# Side-chain swaps in a minibinder against a Eubacteriales AP endonuclease

The target was an AP endonuclease from Eubacteriales, possibly a single domain of it.

Target sequence: MIINGVELECDVLDVATLKTIQKESERVANIEKEIAPIQDEIEQIEAMCHIIFDFFNHIFGEGTAKKLFGDKVSLALCMDAFESFMKQKAEQEETFQKRAEKYSGNRSQRRKKA

Starting binder: MDDFSEEGWKVLRGILKVLYKLFDKKIKEKIEEAEKEGGKEEVEEVKEARDELKSLFEEMESGPDGEEGAVKLFRFLKEYLDDGDFFKNFFN

All structures and binding outcomes here came from a prediction model, not from measurements.

## Round 1: Val11→Glu, Val18→Ala

Both swaps were in the binder's first helix. Val11 lay against the target's Ser25, Val28, Ala29 and Phe82, and Val18 against its Ile31, Glu32, Ile35 and Met48. The variant was a better predicted binder and became the baseline. Glu11 hydrogen-bonded to Ser25 while staying against Val28 and Phe82, and Ala18 kept only Glu32 and Met48. The hydrogen bond may have helped, though the swaps were not separated.

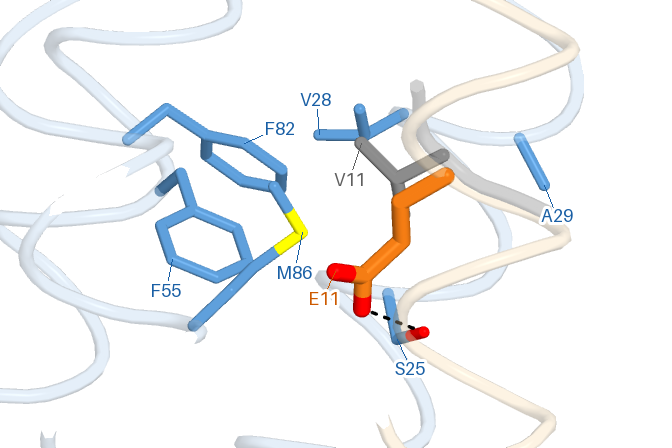
Val11→Glu near the target's Ser25, Val28 and Phe82, with the old side chain gray, the new one orange and target residues blue. Each close-up shows one of several predicted models, with close polar atoms joined by dashes; a bond that most other predictions lack is treated as absent in the text.

## Round 2: Phe74→Trp

Phe74, in the binder's third helix, rested on the target's Met79 and Glu83. Computed binding held level, so the baseline stayed. Tryptophan kept both contacts and hydrogen-bonded to Glu83, apparently with little net benefit.

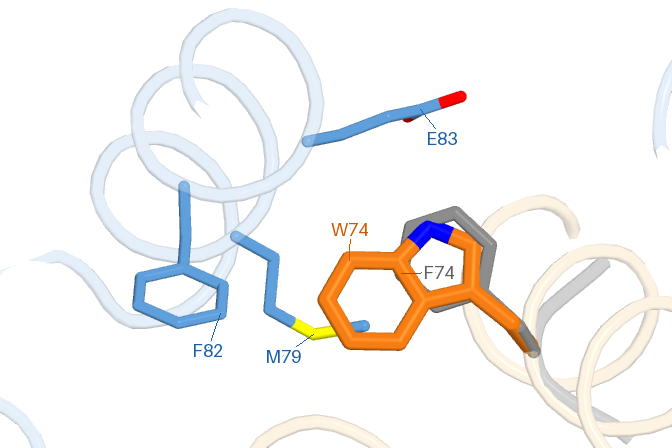
Phe74→Trp by the target's Met79, Phe82 and Glu83, with the old binder laid onto the new pose.

## Round 3: Phe4→Trp, Ala18→Arg, Lys26→Asn, Phe74→Tyr

The binder's loop residue Phe4 touched the target's Met86 and Lys87. Ala18 met Glu32 and Met48, Lys26 grazed Glu41, and Phe74 met Met79 and Glu83. Computed binding fell sharply, and the set was dropped. The model could not place the binder reliably. A long, charged arginine may have fitted badly beside Met48, but any of the four swaps could have contributed.

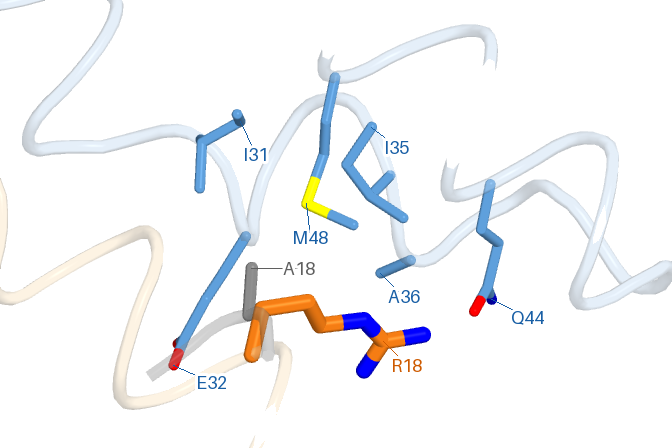
Ala18→Arg near the target's Ile31, Glu32, Ile35 and Met48.

## Round 4: Ser5→Thr, Ala18→Glu, Lys26→Tyr, Asp82→Tyr

The binder's Ser5 brushed the target's Lys89, and its Asp82 sat near the like-charged Asp80. Ala18 again started against Glu32 and Met48, with Lys26 skimming Glu41. This variant was far less likely to bind, by the model, and was discarded. No dependable bound arrangement emerged. Glu18 might have repelled Glu32, but both this round and the previous one charged position 18 and removed Lys26, leaving the cause open.

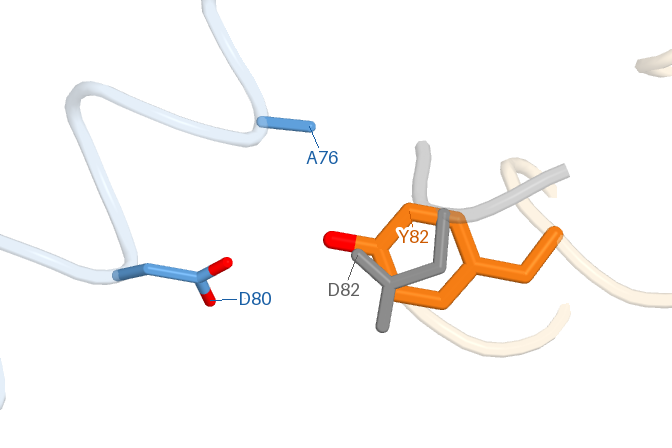
Asp82→Tyr near the target's Ala76 and Asp80, with the variant laid onto the earlier design's pose.

## Round 5: Arg75→Tyr

Arg75, in the binder's third helix, had no consistent contact with the target. The swap was neutral in silico and was not kept. Tyrosine reached the target's Glu83, but the salt bridge from binder Glu7 to target Lys89 disappeared, as did Phe91's contact with target Ile45. Gains and losses may have cancelled.

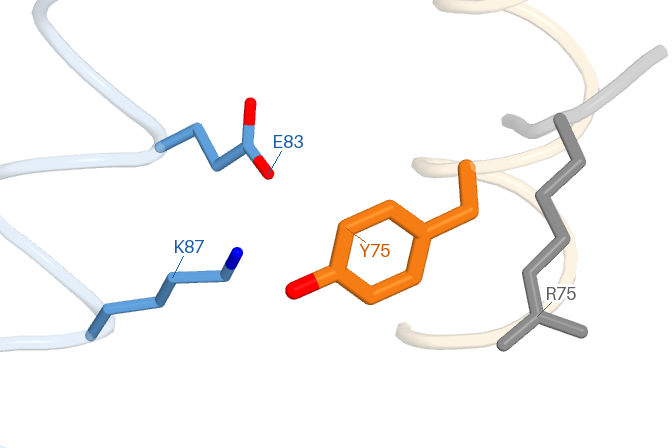
Arg75→Tyr beside the target's Glu83 and Lys87.

## Round 6: Ser5→Asn

Ser5, in the binder's opening loop, made only glancing contact with the target's Lys89. The variant underperformed in silico and was set aside. Asn5 just reached the target's Ala90, while neighboring Phe4 lost its hold on Met86 and Lys87. The swap probably shifted the loop and pulled that aromatic ring away.

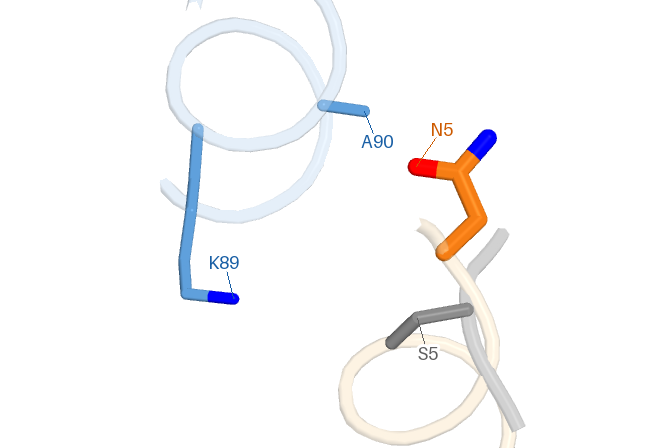
Ser5→Asn near the target's Lys89 and Ala90.

## Round 7: Phe4→Trp, Gly14→Ala, Lys21→His, Leu81→Phe

The binder's Phe4 lay on the target's Met86 and Lys87, and Gly14 skimmed Val28, Ala29, Ile31 and Glu32. Lys21 formed a salt bridge with Glu32, and Leu81 touched Ala76. The combination was a poorer predicted binder, so the baseline stood.

Trp4 added the target's Glu83, Ala14 settled against Ala29, and Phe81 met Leu75. His21, shorter than lysine and usually uncharged, hardly reached Glu32. Losing that salt bridge was a plausible cost, though it was not tested alone.

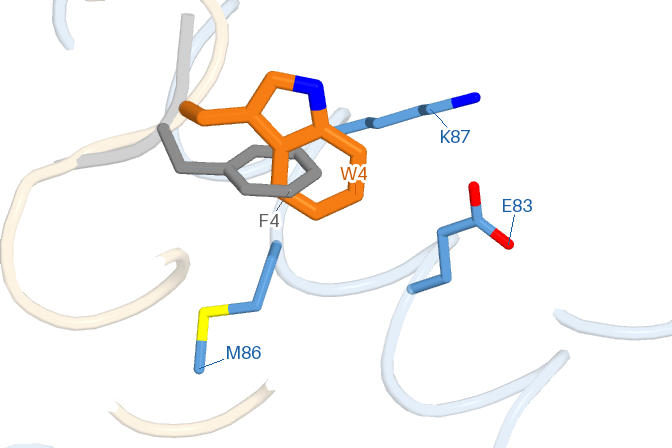
Phe4→Trp by the target's Glu83, Met86 and Lys87.

## Round 8: Asp3→Asn, Lys21→Arg, Leu22→Ile, Phe74→Trp

The binder's Asp3 grazed the target's Ala90, and Lys21 paired with Glu32. Leu22 lay against Glu41 and Gln44, and Phe74 against Met79 and Glu83. Computed binding went up, and all four swaps entered the baseline.

Asn3 stayed peripheral, Arg21 preserved the salt bridge, Ile22 added the target's Ile45, and Trp74 hydrogen-bonded to Glu83. Binder Phe91 also gained target Ile42. Closer nonpolar packing around these two target isoleucines may have helped, but no single swap could be credited, and Trp74 alone had been neutral.

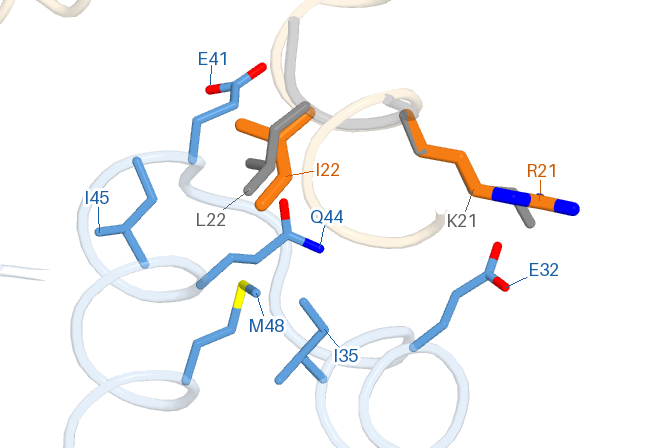
Leu22→Ile and Lys21→Arg near the target's Glu32, Glu41, Gln44 and Ile45.

## Round 9: Asp2→Glu

Asp2, in the binder's opening loop, sat close to the target's similarly negative Glu83. The variant was about as likely to bind, by the model, and was not adopted. The longer glutamate formed a salt bridge with the target's Lys87 but remained near Glu83. An exposed ion pair on a flexible terminus was probably worth little.

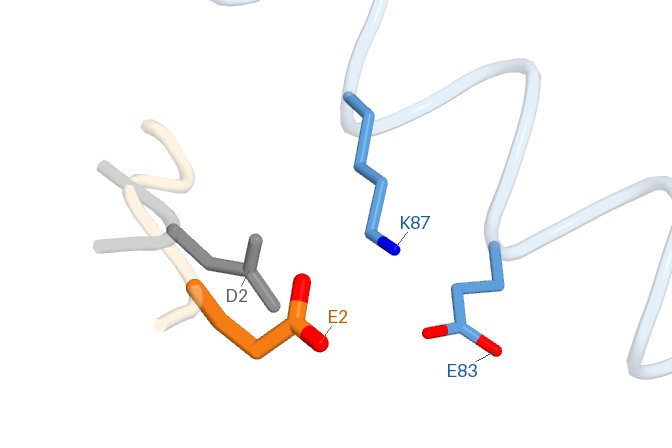
Asp2→Glu near the target's Glu83 and Lys87.

## Round 10: Ile22→Phe, Lys78→Arg

The binder's Ile22 nestled against the target's Glu41, Gln44 and Ile45, while Lys78 touched Met79 and formed a salt bridge with Asp80. The pair was computed to be unfavorable and was dropped.

Arg78 kept the bridge and reached Ala76, but Phe22 lost Gln44. The binder's Lys25, Phe87 and Phe91 each lost a contact along the target's stretch from Gln39 to Ile45. The bulky ring may have crowded that region, although the arginine could have shared the blame.

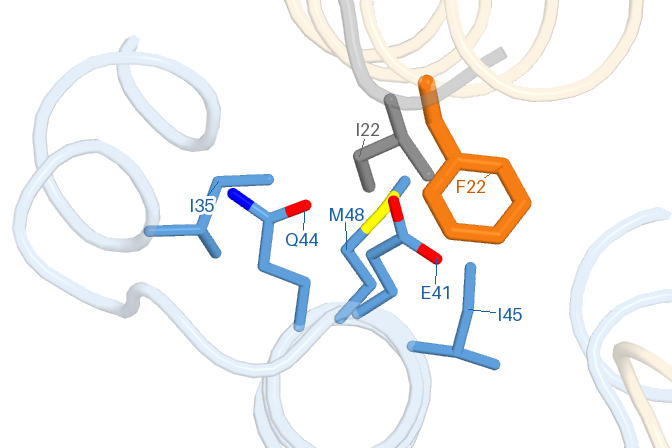
Ile22→Phe by the target's Glu41, Gln44 and Ile45.

## Round 11: Ile22→Met

This time the binder's Ile22, with the same three target contacts, was changed alone. Computed binding went down, and isoleucine stayed. Methionine traded the target's Glu41 for Met48, while binder Leu19 lost target Leu75 and binder Phe91 lost target Ile42. A compact, branched side chain seemed to support the surrounding packing better than a long, flexible one.

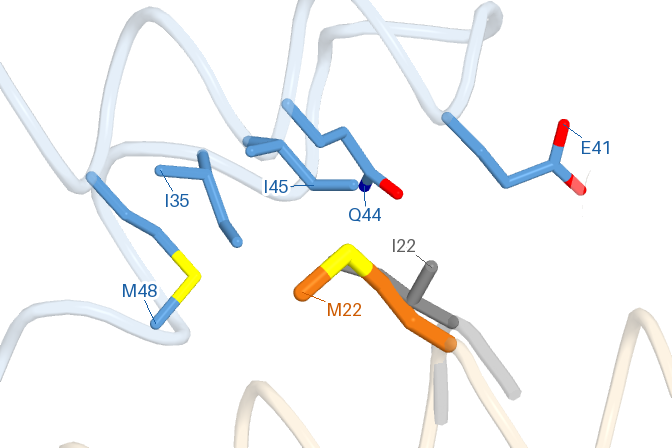
Ile22→Met near the target's Gln44, Ile45 and Met48.

## Round 12: Leu81→Val

In the current baseline, Leu81 of the binder's third helix touched the target's Leu75. The variant outperformed in silico and became the new baseline. Although smaller, valine contacted Leu75, Ala76 and Met79, and binder Phe4 gained target Ala90. Less bulk probably let the helix sit closer to this nonpolar patch.

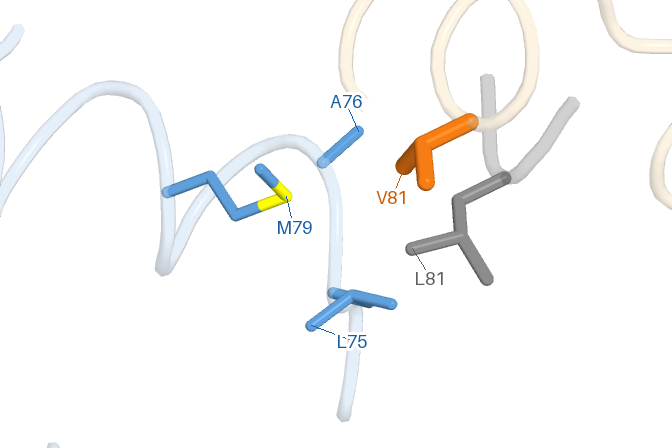
Leu81→Val against the target's Leu75, Ala76 and Met79.

## Round 13: Gly8→Gln

Gly8, early in the binder's first helix, only brushed the target's Met86. The swap was computed to be favorable and was carried forward. Glutamine hydrogen-bonded to the backbone of Met86. That bond was a likely contributor, and replacing flexible glycine may also have steadied the helix.

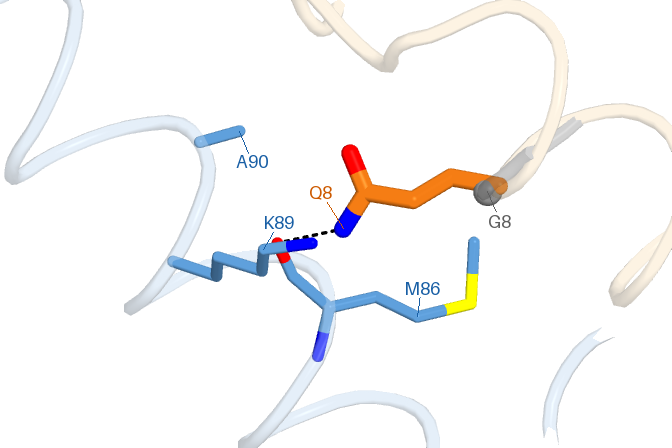
Gly8→Gln near the target's Met86, Lys89 and Ala90.

## Round 14: Ile15→Met

Ile15, midway along the binder's first helix, lay against the target's Val28 and Phe82. Computed binding was essentially unchanged, so the baseline stayed. Methionine kept Val28 and reached Ile31, Met48 and Ile52, but gave up Phe82, while binder Leu12 lost target Met86. This looked like an even exchange of hydrophobic contacts.

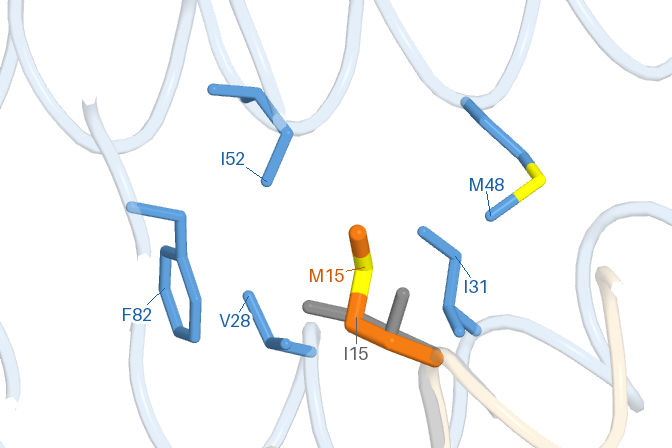
Ile15→Met among the target's Val28, Ile31, Met48, Ile52 and Phe82.

## Round 15: Lys25→Gln

The binder's Lys25 formed a salt bridge with the target's Glu41 and a hydrogen bond to the backbone of Gln39. The variant was a comparable predicted binder and was not kept. Glutamine still lay against Glu41 but lost both polar interactions. New contacts from binder Ala18 and Ile22 to target Ile35 may have compensated, or the exposed bonds may have contributed little.

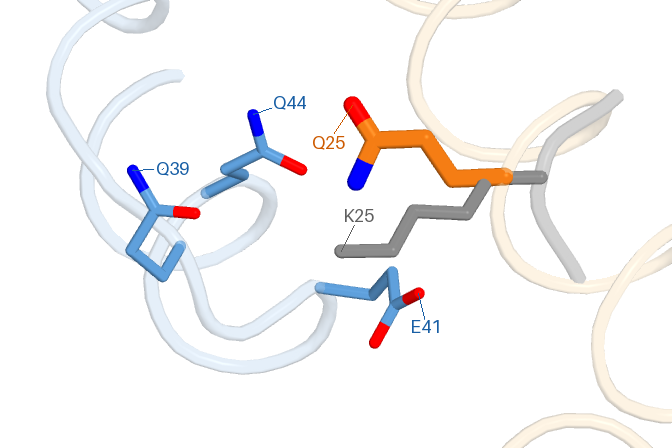
Lys25→Gln by the target's Gln39, Glu41 and Gln44.

## Round 16: Ala18→Val

This swap restored the binder's original residue where Ala18 touched the target's Glu32 and Met48. It made no real difference in silico, and alanine stayed. Valine regained Ile31 and Ile35, while binder Lys25 lost its hydrogen bond to target Gln39. Either small nonpolar residue seemed acceptable, suggesting that Glu11 drove the gain in round 1, although the background had since changed.

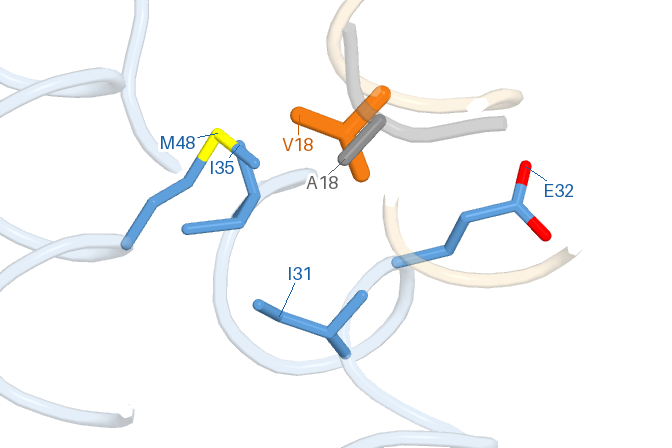
Ala18→Val near the target's Ile31, Glu32, Ile35 and Met48.

## Round 17: Leu19→Ala

Leu19, in the binder's first helix, sat among the target's Met48, Leu75 and Met79. The variant was less likely to bind, by the model, and leucine was retained. Alanine scarcely reached Met48, and binder Val81 lost Leu75 and Met79 as well. Shortening the side chain probably left a cavity and loosened the whole hydrophobic cluster.

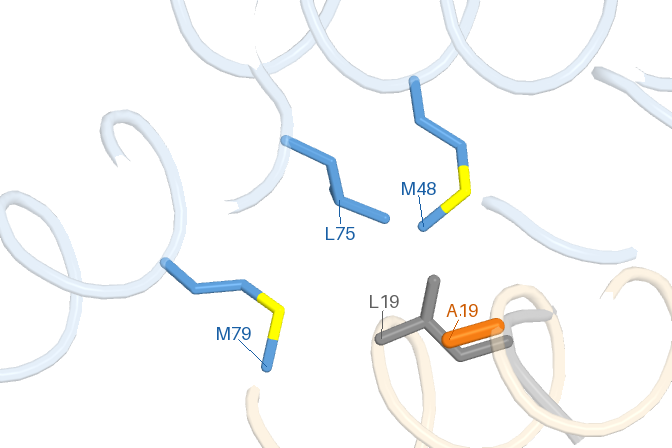
Leu19→Ala by the target's Met48, Leu75 and Met79.

## What the predictions favored

The best design came from round 13 and was a far better predicted binder than the start, with a confidently modelled interface. It carried Asp3→Asn, Gly8→Gln, Val11→Glu, Val18→Ala, Lys21→Arg, Leu22→Ile, Phe74→Trp and Leu81→Val.

Final binder: MDNFSEEQWKELRGILKALYRIFDKKIKEKIEEAEKEGGKEEVEEVKEARDELKSLFEEMESGPDGEEGAVKLWRFLKEYVDDGDFFKNFFN

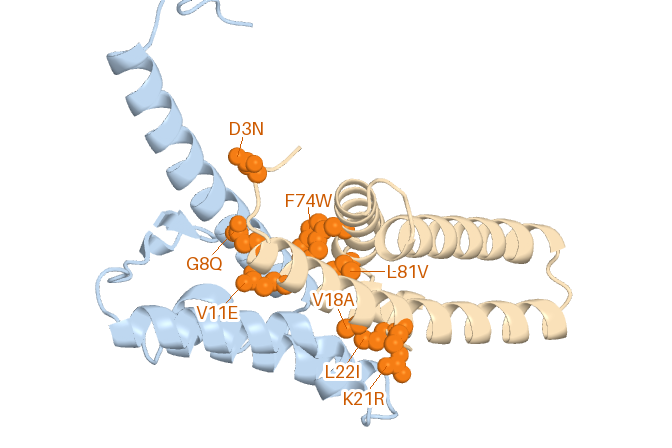
The final complex, with the target pale blue, the binder pale orange and side chains that differ from the start as orange spheres.

The predictions favored well-fitted hydrophobic side chains at the center. Binder Leu19 and the compact Val81 covered the target's patch of Met48, Leu75, Ala76 and Met79. Branched Ile22 suited target Ile45, alongside binder Phe87 and Phe91. Position 15 accepted isoleucine or methionine, position 18 alanine or valine, and position 74 phenylalanine or tryptophan.

Around that center, the favored design placed Gln8 at the target's Met86 backbone, Glu11 at its Ser25, Phe4 on its Met86 and Lys87, and positive residues at 21 and 78 opposite its Glu32 and Asp80. Salt bridges from binder positions 2 and 25 mattered little in the model.

The predictions argued against shrinking binder Leu19, putting methionine at 22, or disturbing the Phe4 loop with Asn5. Charge at 18, loss of Lys26, histidine at 21 and phenylalanine at 22 or 81 also deserved caution, though each appeared only alongside other swaps.